The target is a DUF1844 domain-containing protein.

Target sequence: MADKTKNNSSAEQNQALFVQLVTMLYSAAMQQMGKLVNPLTNKIEKNLEHAKLSIDMLSMVEEKTRGNLSDEEARFLADSLFQLRMNYVDEAKKTAEGEKEAPKEEKKAEK

Starting nanobody binder, numbered sequentially along the chain: EVQLVESGGGLVQAGGSLRLSCVASGIIGFKSEMAWYRQPPGNERDWVATIRNWLRIYADSVKGRFTVSRDNAKNTLYLQMNSLEPEDTATYYCWDYLFWIWGQGTLVTVSS

Predicted structure:
């Protein structure tokens, strides 16, 4: 009786790693938007440029994994991006309104 | 200091039910994403379920039998385990994704 040691164990391991990876980026972006404390400092430390990068990384994961996720994985990733994008728009708007009151000399982009 | 303490494990016959609890202390009012994992004897730790806000996701092996929930007022994560099978025998751990910490675990033994 050939007992197949498990290939479902590998699939379950990959599902767990996927959830962990998505959650790491989700939590990082939430911390960087001030929605979670930084666990190393136990303080709120915003950085919207890093939040955008974290969101962009998850967007890349969505694109590269299209058609290759379980329903649960796809729902988890989609919800993560939806929540992050909504929060990012809100925080970016607040920051832009605050910056309008401060002189800003650095001009970006030209050409 | 953030700590996680699981409880509710024990011996149960196949087909039975148990409810595990994981009490988080240290950081209150935090809406951390949390998970249950389990480690069968002599094996690696396997993912069981994750909860974020209203979203709950499960490993295929427990879907339909286990339900994760939480009470934020008590900082407590729950795992309701129904229709238990001998292969559910394991030490069950809660995991906090923000702090990257485990609890001490609670042993569940399911007998035939």
């Amino acid at each position: 009786m050939a007992d197949k040691t498990k290939n479902n164990s590998s699939a379950e391991q990959n599902q767990a790693l996927f959830v962990q990876l998505v959650t790491m980026l989700y939590s990082a972006a939430m911390q960087q938007m001030g929605k979670l404390v930084n666990p190393l400092t136990n303080k709120i430390e915003k950085n919207l440029e890093h939040a955008k990068l974290s969101i962009d990384m998850l967007s890349m994961v969505e694109e590269k994994t299209r058609g290759n996720l379980s329903d649960e994985e796809a729902r988890f990733l989609a919800d993560s991006l939806f929540q992050l994008r909504m929060n990012y728009v809100d925080e970016a708007k607040k920051t832009a309104e605050g910056e309008k009151e401060a002189p800003k000399e650095e001009k970006k982009a030209e050409k | 200091e953030v700590q996680l303490v699981e409880s509710g494990g024990g011996l149960v016959q196949a087909g039975g039910s148990l409810r595990l609890s994981c009490v988080a202390s240290g950081i209150i009012g935090f809406k951390s994403e949390m998970a249950w994992y389990r480690q069968p004897p002599g094996n690696e730790r396997d993912w069981v379920a994750t909860i974020r806000n209203w979203l709950r996701i499960y490993a295929d092996s427990v879907k339909g039998r286990f339900t994760v929930s939480r009470d934020n007022a008590k900082n407590t994560l729950y795992l309701q385990m129904n229709s238990l099978e001998p292969e559910d025998t394991a030490t069950y751990y809660c995991w906090d994704y923000l702090f990257w910490i485990w609890g001490q675990g609670t042993l569940v033994t399911v007998s035939s």

All structures and binding effects described here are computed predictions, and none has been measured in an experiment.

## Round 1: I27R

Is the interaction with the target likely to be reinforced by the binder mutation I27R? No, it is predicted to be undermined.

In CDR1, I27 only grazes the target's N42, yet with arginine there the binder cannot be placed reliably. So faint a contact does not explain the loss. The starting design remains the parent, the best design so far, on which each new mutation is made.

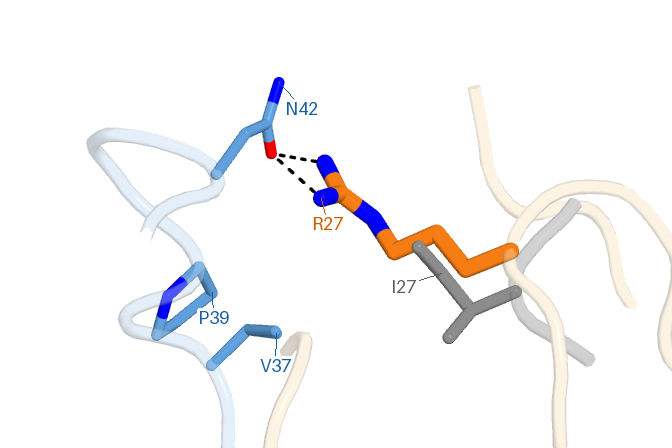
I27R near target residues V37, P39 and N42, with the old side chain gray, the new one orange and the target's residues blue. Each close-up shows one of several predicted models, with close polar atoms joined by dashes; the discussion ignores those that don't recur across predictions.

## Round 2: I57L and L98T

True or false: relative to the parent, I57L with L98T would favor binding. False; the pair is predicted to disfavor it.

In CDR2, I57 rests against the target's V19, E72 and F76, while L98 in CDR3 meets the target's Q31 and P39. The variant has no dependable pose. Reshaping one hydrophobic side chain and shortening the other may loosen the fit, but their effects cannot be separated.

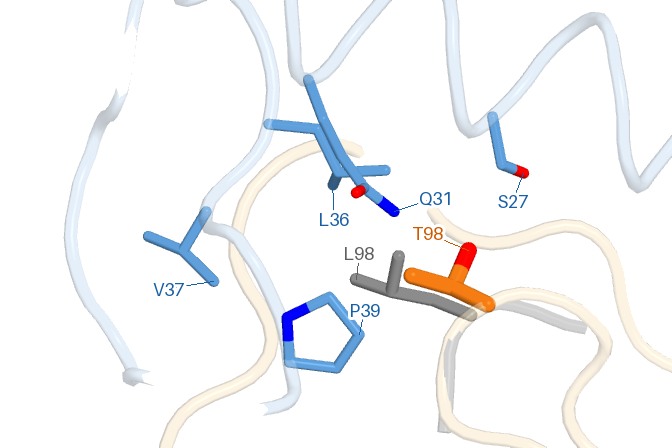
L98T beside target residues Q31, L36 and P39.

## Round 3: R52W and L55P

What happens to binding in the R52W and L55P variant? It likely goes down sharply.

In CDR2, R52 lies against the target's Y26 and F76, forms a salt bridge with its D79 and hydrogen-bonds to its S80. The binder's L55 also touches F76 and D79. No clear pose emerges for the variant. Tryptophan may be too bulky, or proline may distort the loop.

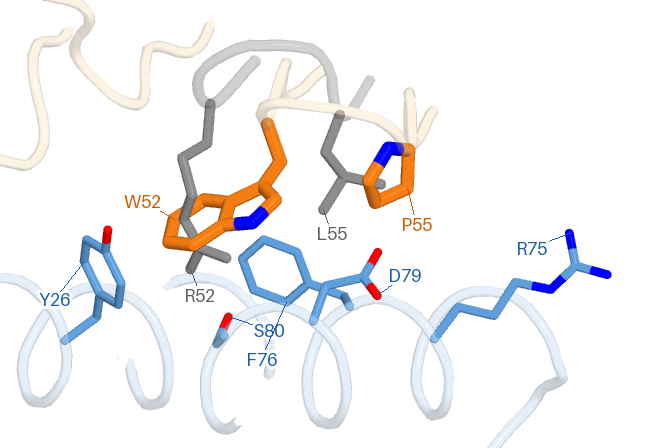
R52W and L55P with target residues Y26, F76, D79 and S80.

## Round 4: L98G

Is L98G likely to reinforce the interaction? No, it is predicted to weaken it severely.

Glycine removes the side chain that sits against the target's Q31 and P39, and the binder's placement becomes uncertain. Because this mutation stands alone, it suggests that leucine's packing matters, although glycine may also make CDR3 too flexible.

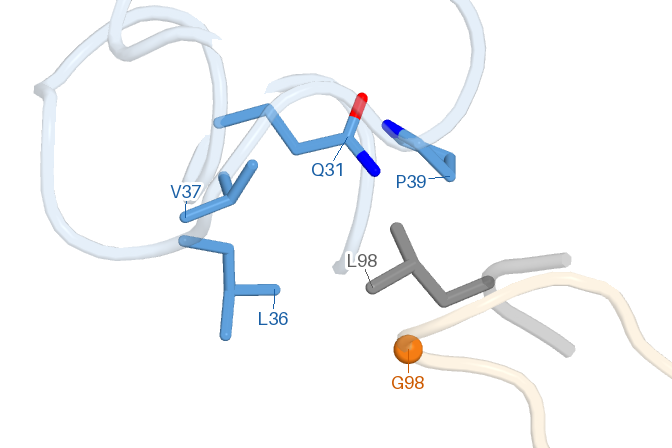
L98G near target residues Q31, L36, V37 and P39.

## Round 5: N53D

True or false: N53D would favor binding over the parent. False; predicted binding is about the same.

In CDR2, N53 just brushes the target's Y26, and aspartate finds no lasting contact, so there appears to be little to lose. Elsewhere, the binder's D60 nears the like-charged target residue E12, and the binder's K63 stops packing against the target's E72. The mutation is not kept.

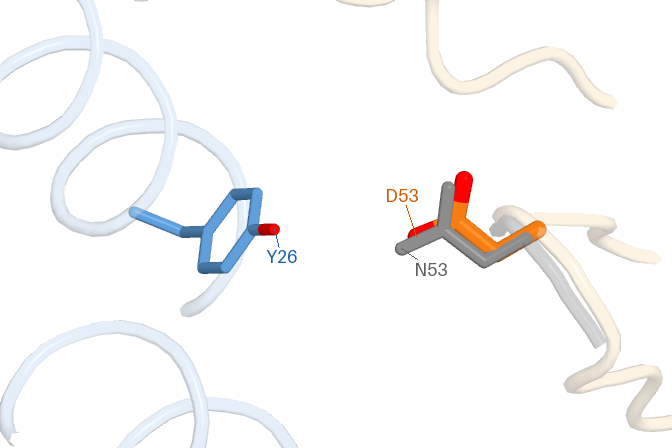
N53D beside the target's Y26.

## Round 6: R52L and W100N

What happens to binding with R52L and W100N together? It likely drops steeply.

Leucine cannot reproduce arginine's polar bonds to the target's D79 and S80, and asparagine replaces the large CDR3 ring that covers the target's M24. The variant has no trustworthy pose, and this round cannot tell which change is responsible.

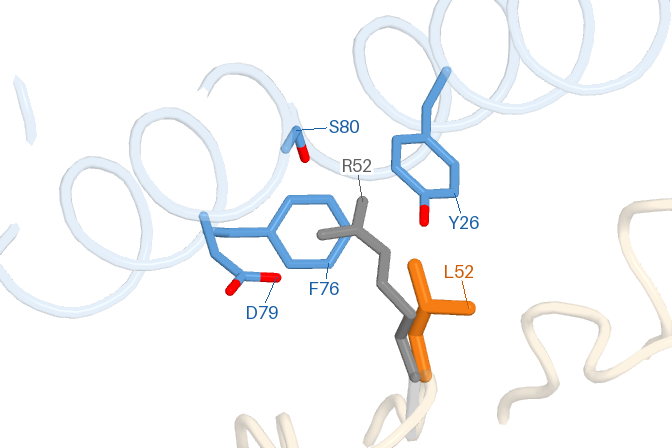
R52L, laid onto the parent's pose, with target residues Y26, F76, D79 and S80.

## Round 7: Y97T

Is the interaction likely to be strengthened by Y97T? No, it is predicted to be much weaker.

In CDR3, Y97 lies against Q20 and T23 on a target helix. With threonine, the binder finds no convincing position. The small branched side chain probably cannot cover the surface that the aromatic ring does.

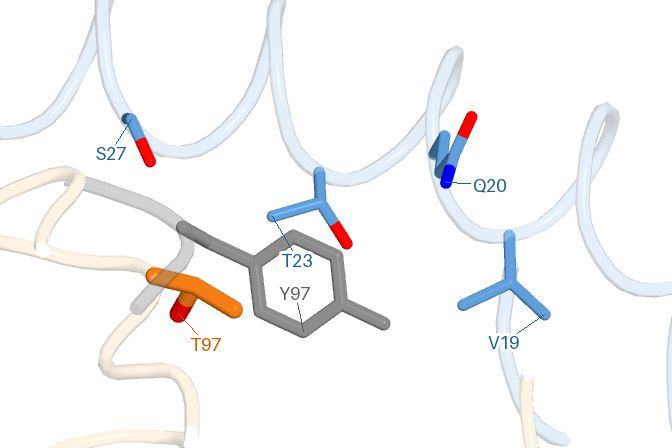
Y97T facing target residues V19, Q20, T23 and S27.

## Round 8: I57N and A59N

True or false: I57N with A59N would favor binding. False; the pair is expected to disfavor it strongly.

Asparagine at binder position 57 puts a polar amide where isoleucine meets the target's hydrophobic V19 and F76. A59, also in CDR2, only skims the target's Q15. Lost hydrophobic packing is a plausible cause, but with paired mutations and no reliable pose, that remains an inference.

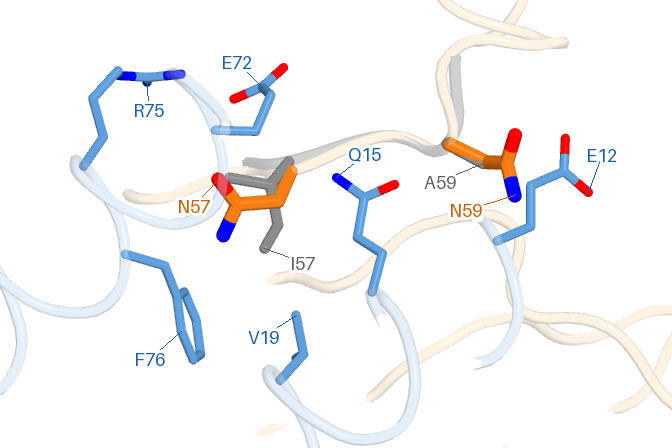
I57N and A59N, laid onto the parent's pose, with target residues Q15, V19, E72 and F76.

## Round 9: A59W and L98R

What happens to binding in the A59W and L98R variant? It likely falls a long way.

Tryptophan adds bulk near the target's Q15, while arginine brings a charge where leucine lies against the target's Q31 and P39. The modelled complex is uncertain. Losing leucine is already costly in round 4, though crowding by tryptophan could contribute here.

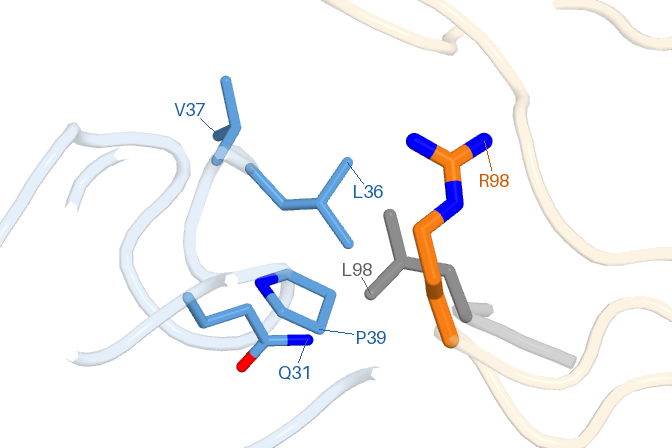
L98R near target residues Q31, L36, V37 and P39.

## Round 10: I57D and A59S

Are I57D and A59S likely to reinforce the interaction? No, they are predicted to undermine it badly.

Again no pose is dependable. Aspartate would put a negative charge beside the target's hydrophobic V19 and F76 and its acidic E72, probably a poor match on both grounds. Serine is a milder change near the target's Q15, but its share is unknown.

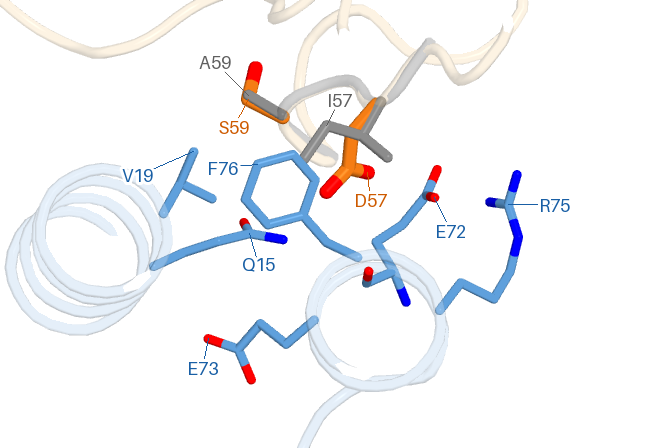
I57D and A59S, laid onto the parent's pose, with target residues Q15, V19, E72 and F76.

## Round 11: Y58F

True or false: relative to the parent, Y58F would favor binding. False; binding is expected to be essentially unaffected.

In CDR2, Y58 makes only glancing contact with the target's Q15 and E72. Phenylalanine keeps the ring and still brushes E72, suggesting that the hydroxyl adds little. The parent keeps its tyrosine.

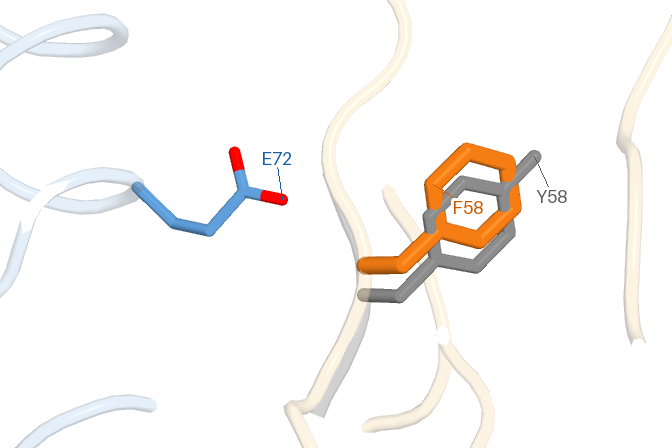
Y58F beside the target's E72.

## Round 12: N53T and F99L

What happens to binding with N53T and F99L? It likely stays put.

Threonine at binder position 53, like aspartate earlier, has no persistent target contact. In CDR3, leucine takes over phenylalanine's packing against the target's P39, so a smaller hydrophobic group seems adequate there. The starting design is still the parent.

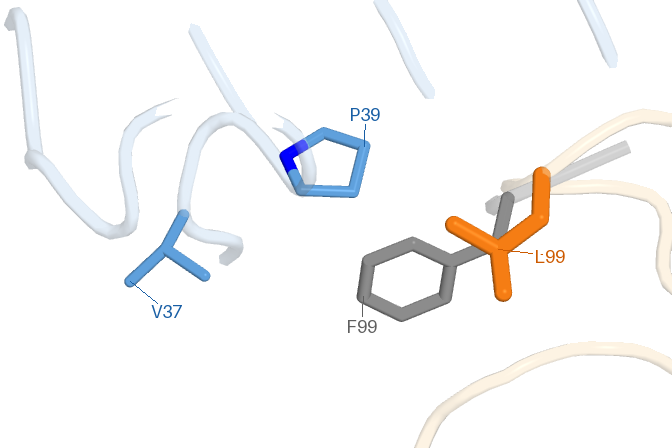
F99L next to target residues V37 and P39.

## Round 13: E33P

Is the interaction likely to be reinforced by E33P? Yes, and the predicted gain is large.

In CDR1, E33 hydrogen-bonds to the target's T23 and lies against both T23 and Y26. Proline gives up the bond but keeps the packing. Elsewhere, the binder's N53 gains a hydrogen bond to the target's Y26, while the target's E72 loses its packing with binder residue K63 and has the binder's like-charged D60 nearby.

A compact nonpolar ring may suit this helical surface because it avoids the cost of partly burying a charge, and it may also stiffen the loop. E33P is carried forward in the new parent.

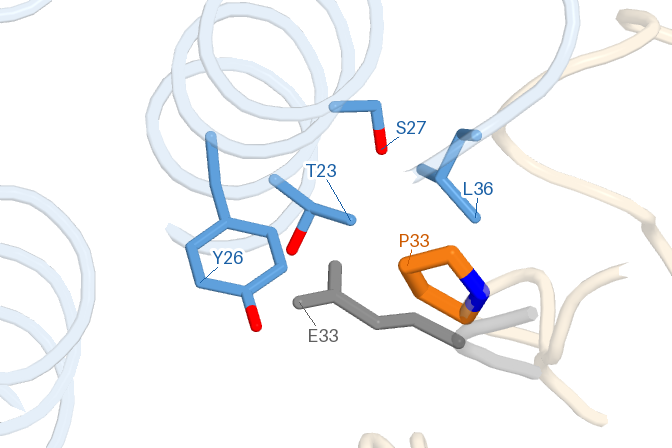
E33P with target residues T23, Y26, S27 and L36.

## Round 14: Y97F

True or false: Y97F would favor binding relative to the new parent. False; it is predicted to disfavor it.

Phenylalanine still rests on the target's Q20 and T23 and even reaches its M24. However, the binder's W95 loses its hydrogen bond to Q20. Tyrosine's hydroxyl may help organize this partly polar patch, though the contacts show no direct bond from it.

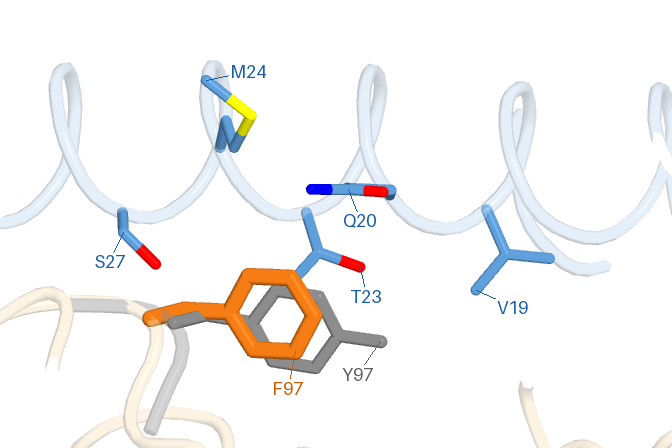
Y97F facing target residues Q20, T23 and M24.

## Round 15: R52L and F99Y

What happens to binding in the R52L and F99Y variant? It likely goes up.

Leucine surrenders arginine's salt bridge to the target's D79 and hydrogen bond to its S80, and nestles against the target's T23, Y26 and F76. Tyrosine at binder position 99 stays on the target's P39, trading contact with its V37 for a hydrogen bond to its N42. The binder's N53 switches its hydrogen bond from the target's Y26 to Q83, and the bond between binder W95 and target Q20 is lost.

Hydrophobic packing against the aromatic rings and the new bond to the target loop could both help; neither is isolated. R52L also appears in round 6, which casts suspicion on W100N there, although the parent differs. R52L and F99Y both join E33P in the parent.

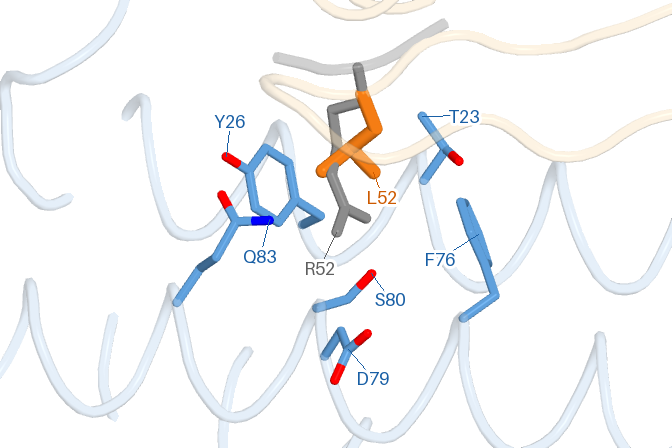
R52L among target residues T23, Y26, F76, D79 and S80.

## Round 16: N53Y and L98Q

Are N53Y and L98Q likely to strengthen the interaction? No, they are expected to weaken it greatly.

In this parent, N53 bonds to and packs against the target's Q83, and L98 sits against L36 and P39 in the target loop. The variant cannot be positioned with confidence. Tyrosine may be too large to preserve the Q83 bond, and glutamine makes a hydrophobic contact more polar.

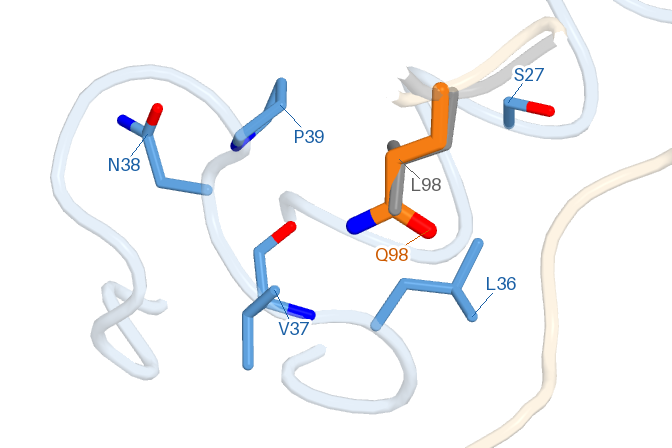
L98Q, laid onto the parent's pose, near target residues L36, V37 and P39.

## Round 17: K31H and I57Y

True or false: K31H with I57Y would favor binding. False; a large loss is predicted.

In CDR1, histidine grazes the target's L36 just as lysine does. Tyrosine keeps isoleucine's contacts with the target's V19 and F76, adds its E72 and E73, and hydrogen-bonds to its Q15 and the E73 backbone. These richer contacts do not explain the decline.

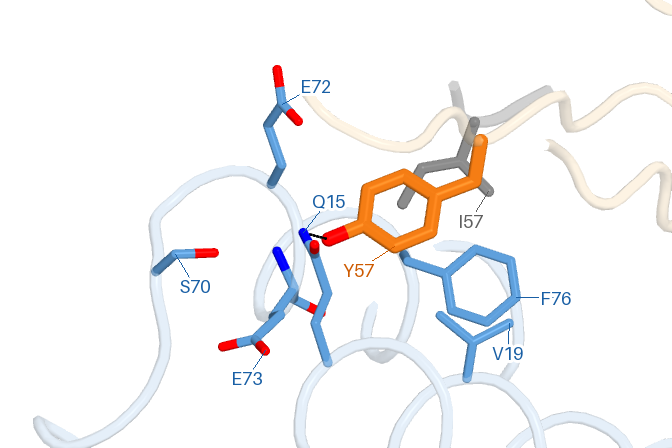
I57Y with target residues Q15, V19, E72, E73 and F76.

## Round 18: I57Y

What happens to binding with I57Y alone? It likely goes down sharply.

Tyrosine again hydrogen-bonds to the target's Q15 and touches its V19, E72 and E73, but here loses isoleucine's contact with F76. This mutation is therefore enough for a large loss without K31H. The site may prefer a compact hydrophobic side chain, with new polar bonds failing to compensate for a poorer fit.

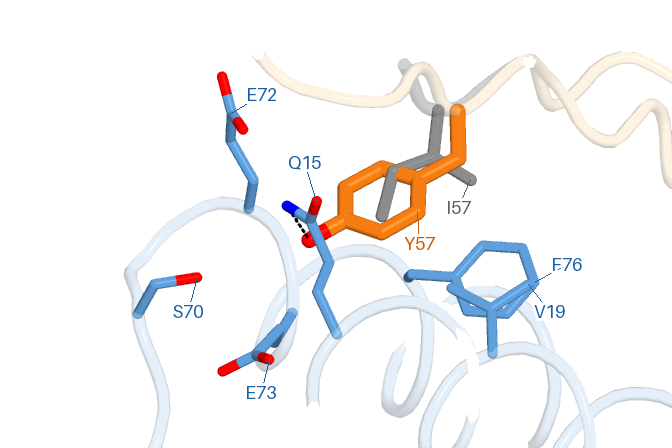
I57Y near target residues Q15, V19, E72, E73 and F76.

## Round 19: L98Q

Is the interaction likely to be reinforced by L98Q alone? No, it is likely undermined.

Glutamine hydrogen-bonds to the target's Q31 and stays against its L36, but leaves its P39. Nonpolar packing on this loop appears to be worth more than the new bond. The loss is smaller than in round 16, suggesting that N53Y adds harm there. The parent is unchanged.

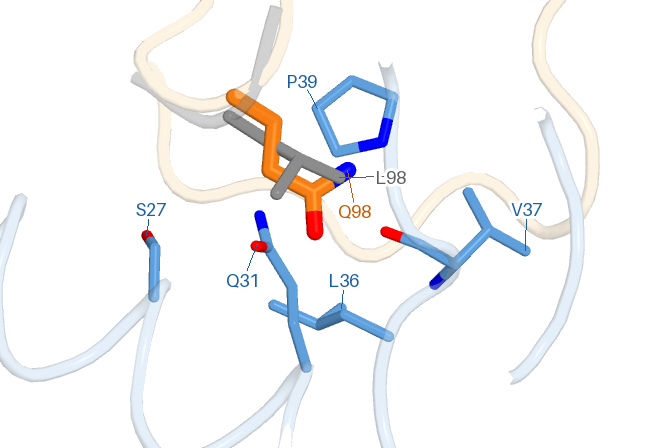
L98Q beside target residues Q31, L36 and P39.

## The resulting design

The best design overall comes from round 15. It carries E33P, R52L and F99Y, has a confidently modelled interface, and is predicted to bind far better than the starting design.

Final sequence: EVQLVESGGGLVQAGGSLRLSCVASGIIGFKSPMAWYRQPPGNERDWVATILNWLRIYADSVKGRFTVSRDNAKNTLYLQMNSLEPEDTATYYCWDYLYWIWGQGTLVTVSS

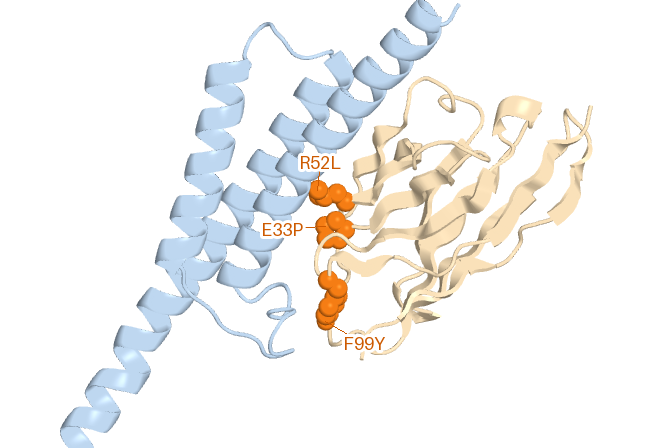
The whole final complex, with the target pale blue, the binder pale orange and the side chains changed by E33P, R52L and F99Y as orange spheres.

## What this target wants

Against the target's helical surface of V19, T23, Y26 and F76, the predictions favor compact nonpolar side chains on the binder: P33, L52 and I57. Proline has the clearest support, since leucine's gain comes only together with F99Y. The binder's W47, T50 and L55 extend the packing, and its N53 bonds to the target's Q83.

In CDR3, the predictions favor tyrosine at 97 against the target's Q20 and T23, and leucine at 98 against its L36 and P39. Binder position 99 accepts leucine or an aromatic ring on P39, with tyrosine also reaching the target's N42. The binder's W100 covers the target's M24 and seems worth keeping, though it is never changed alone.

The predictions argue against shrinking binder residue 97 or removing its hydroxyl, against glycine or polar residues at 98, and against tyrosine at 57. Small polar or acidic residues at 57 also fare badly, though only tested in pairs. Across this interface, a well-fitting hydrophobic side chain is often favored over one that simply adds hydrogen bonds.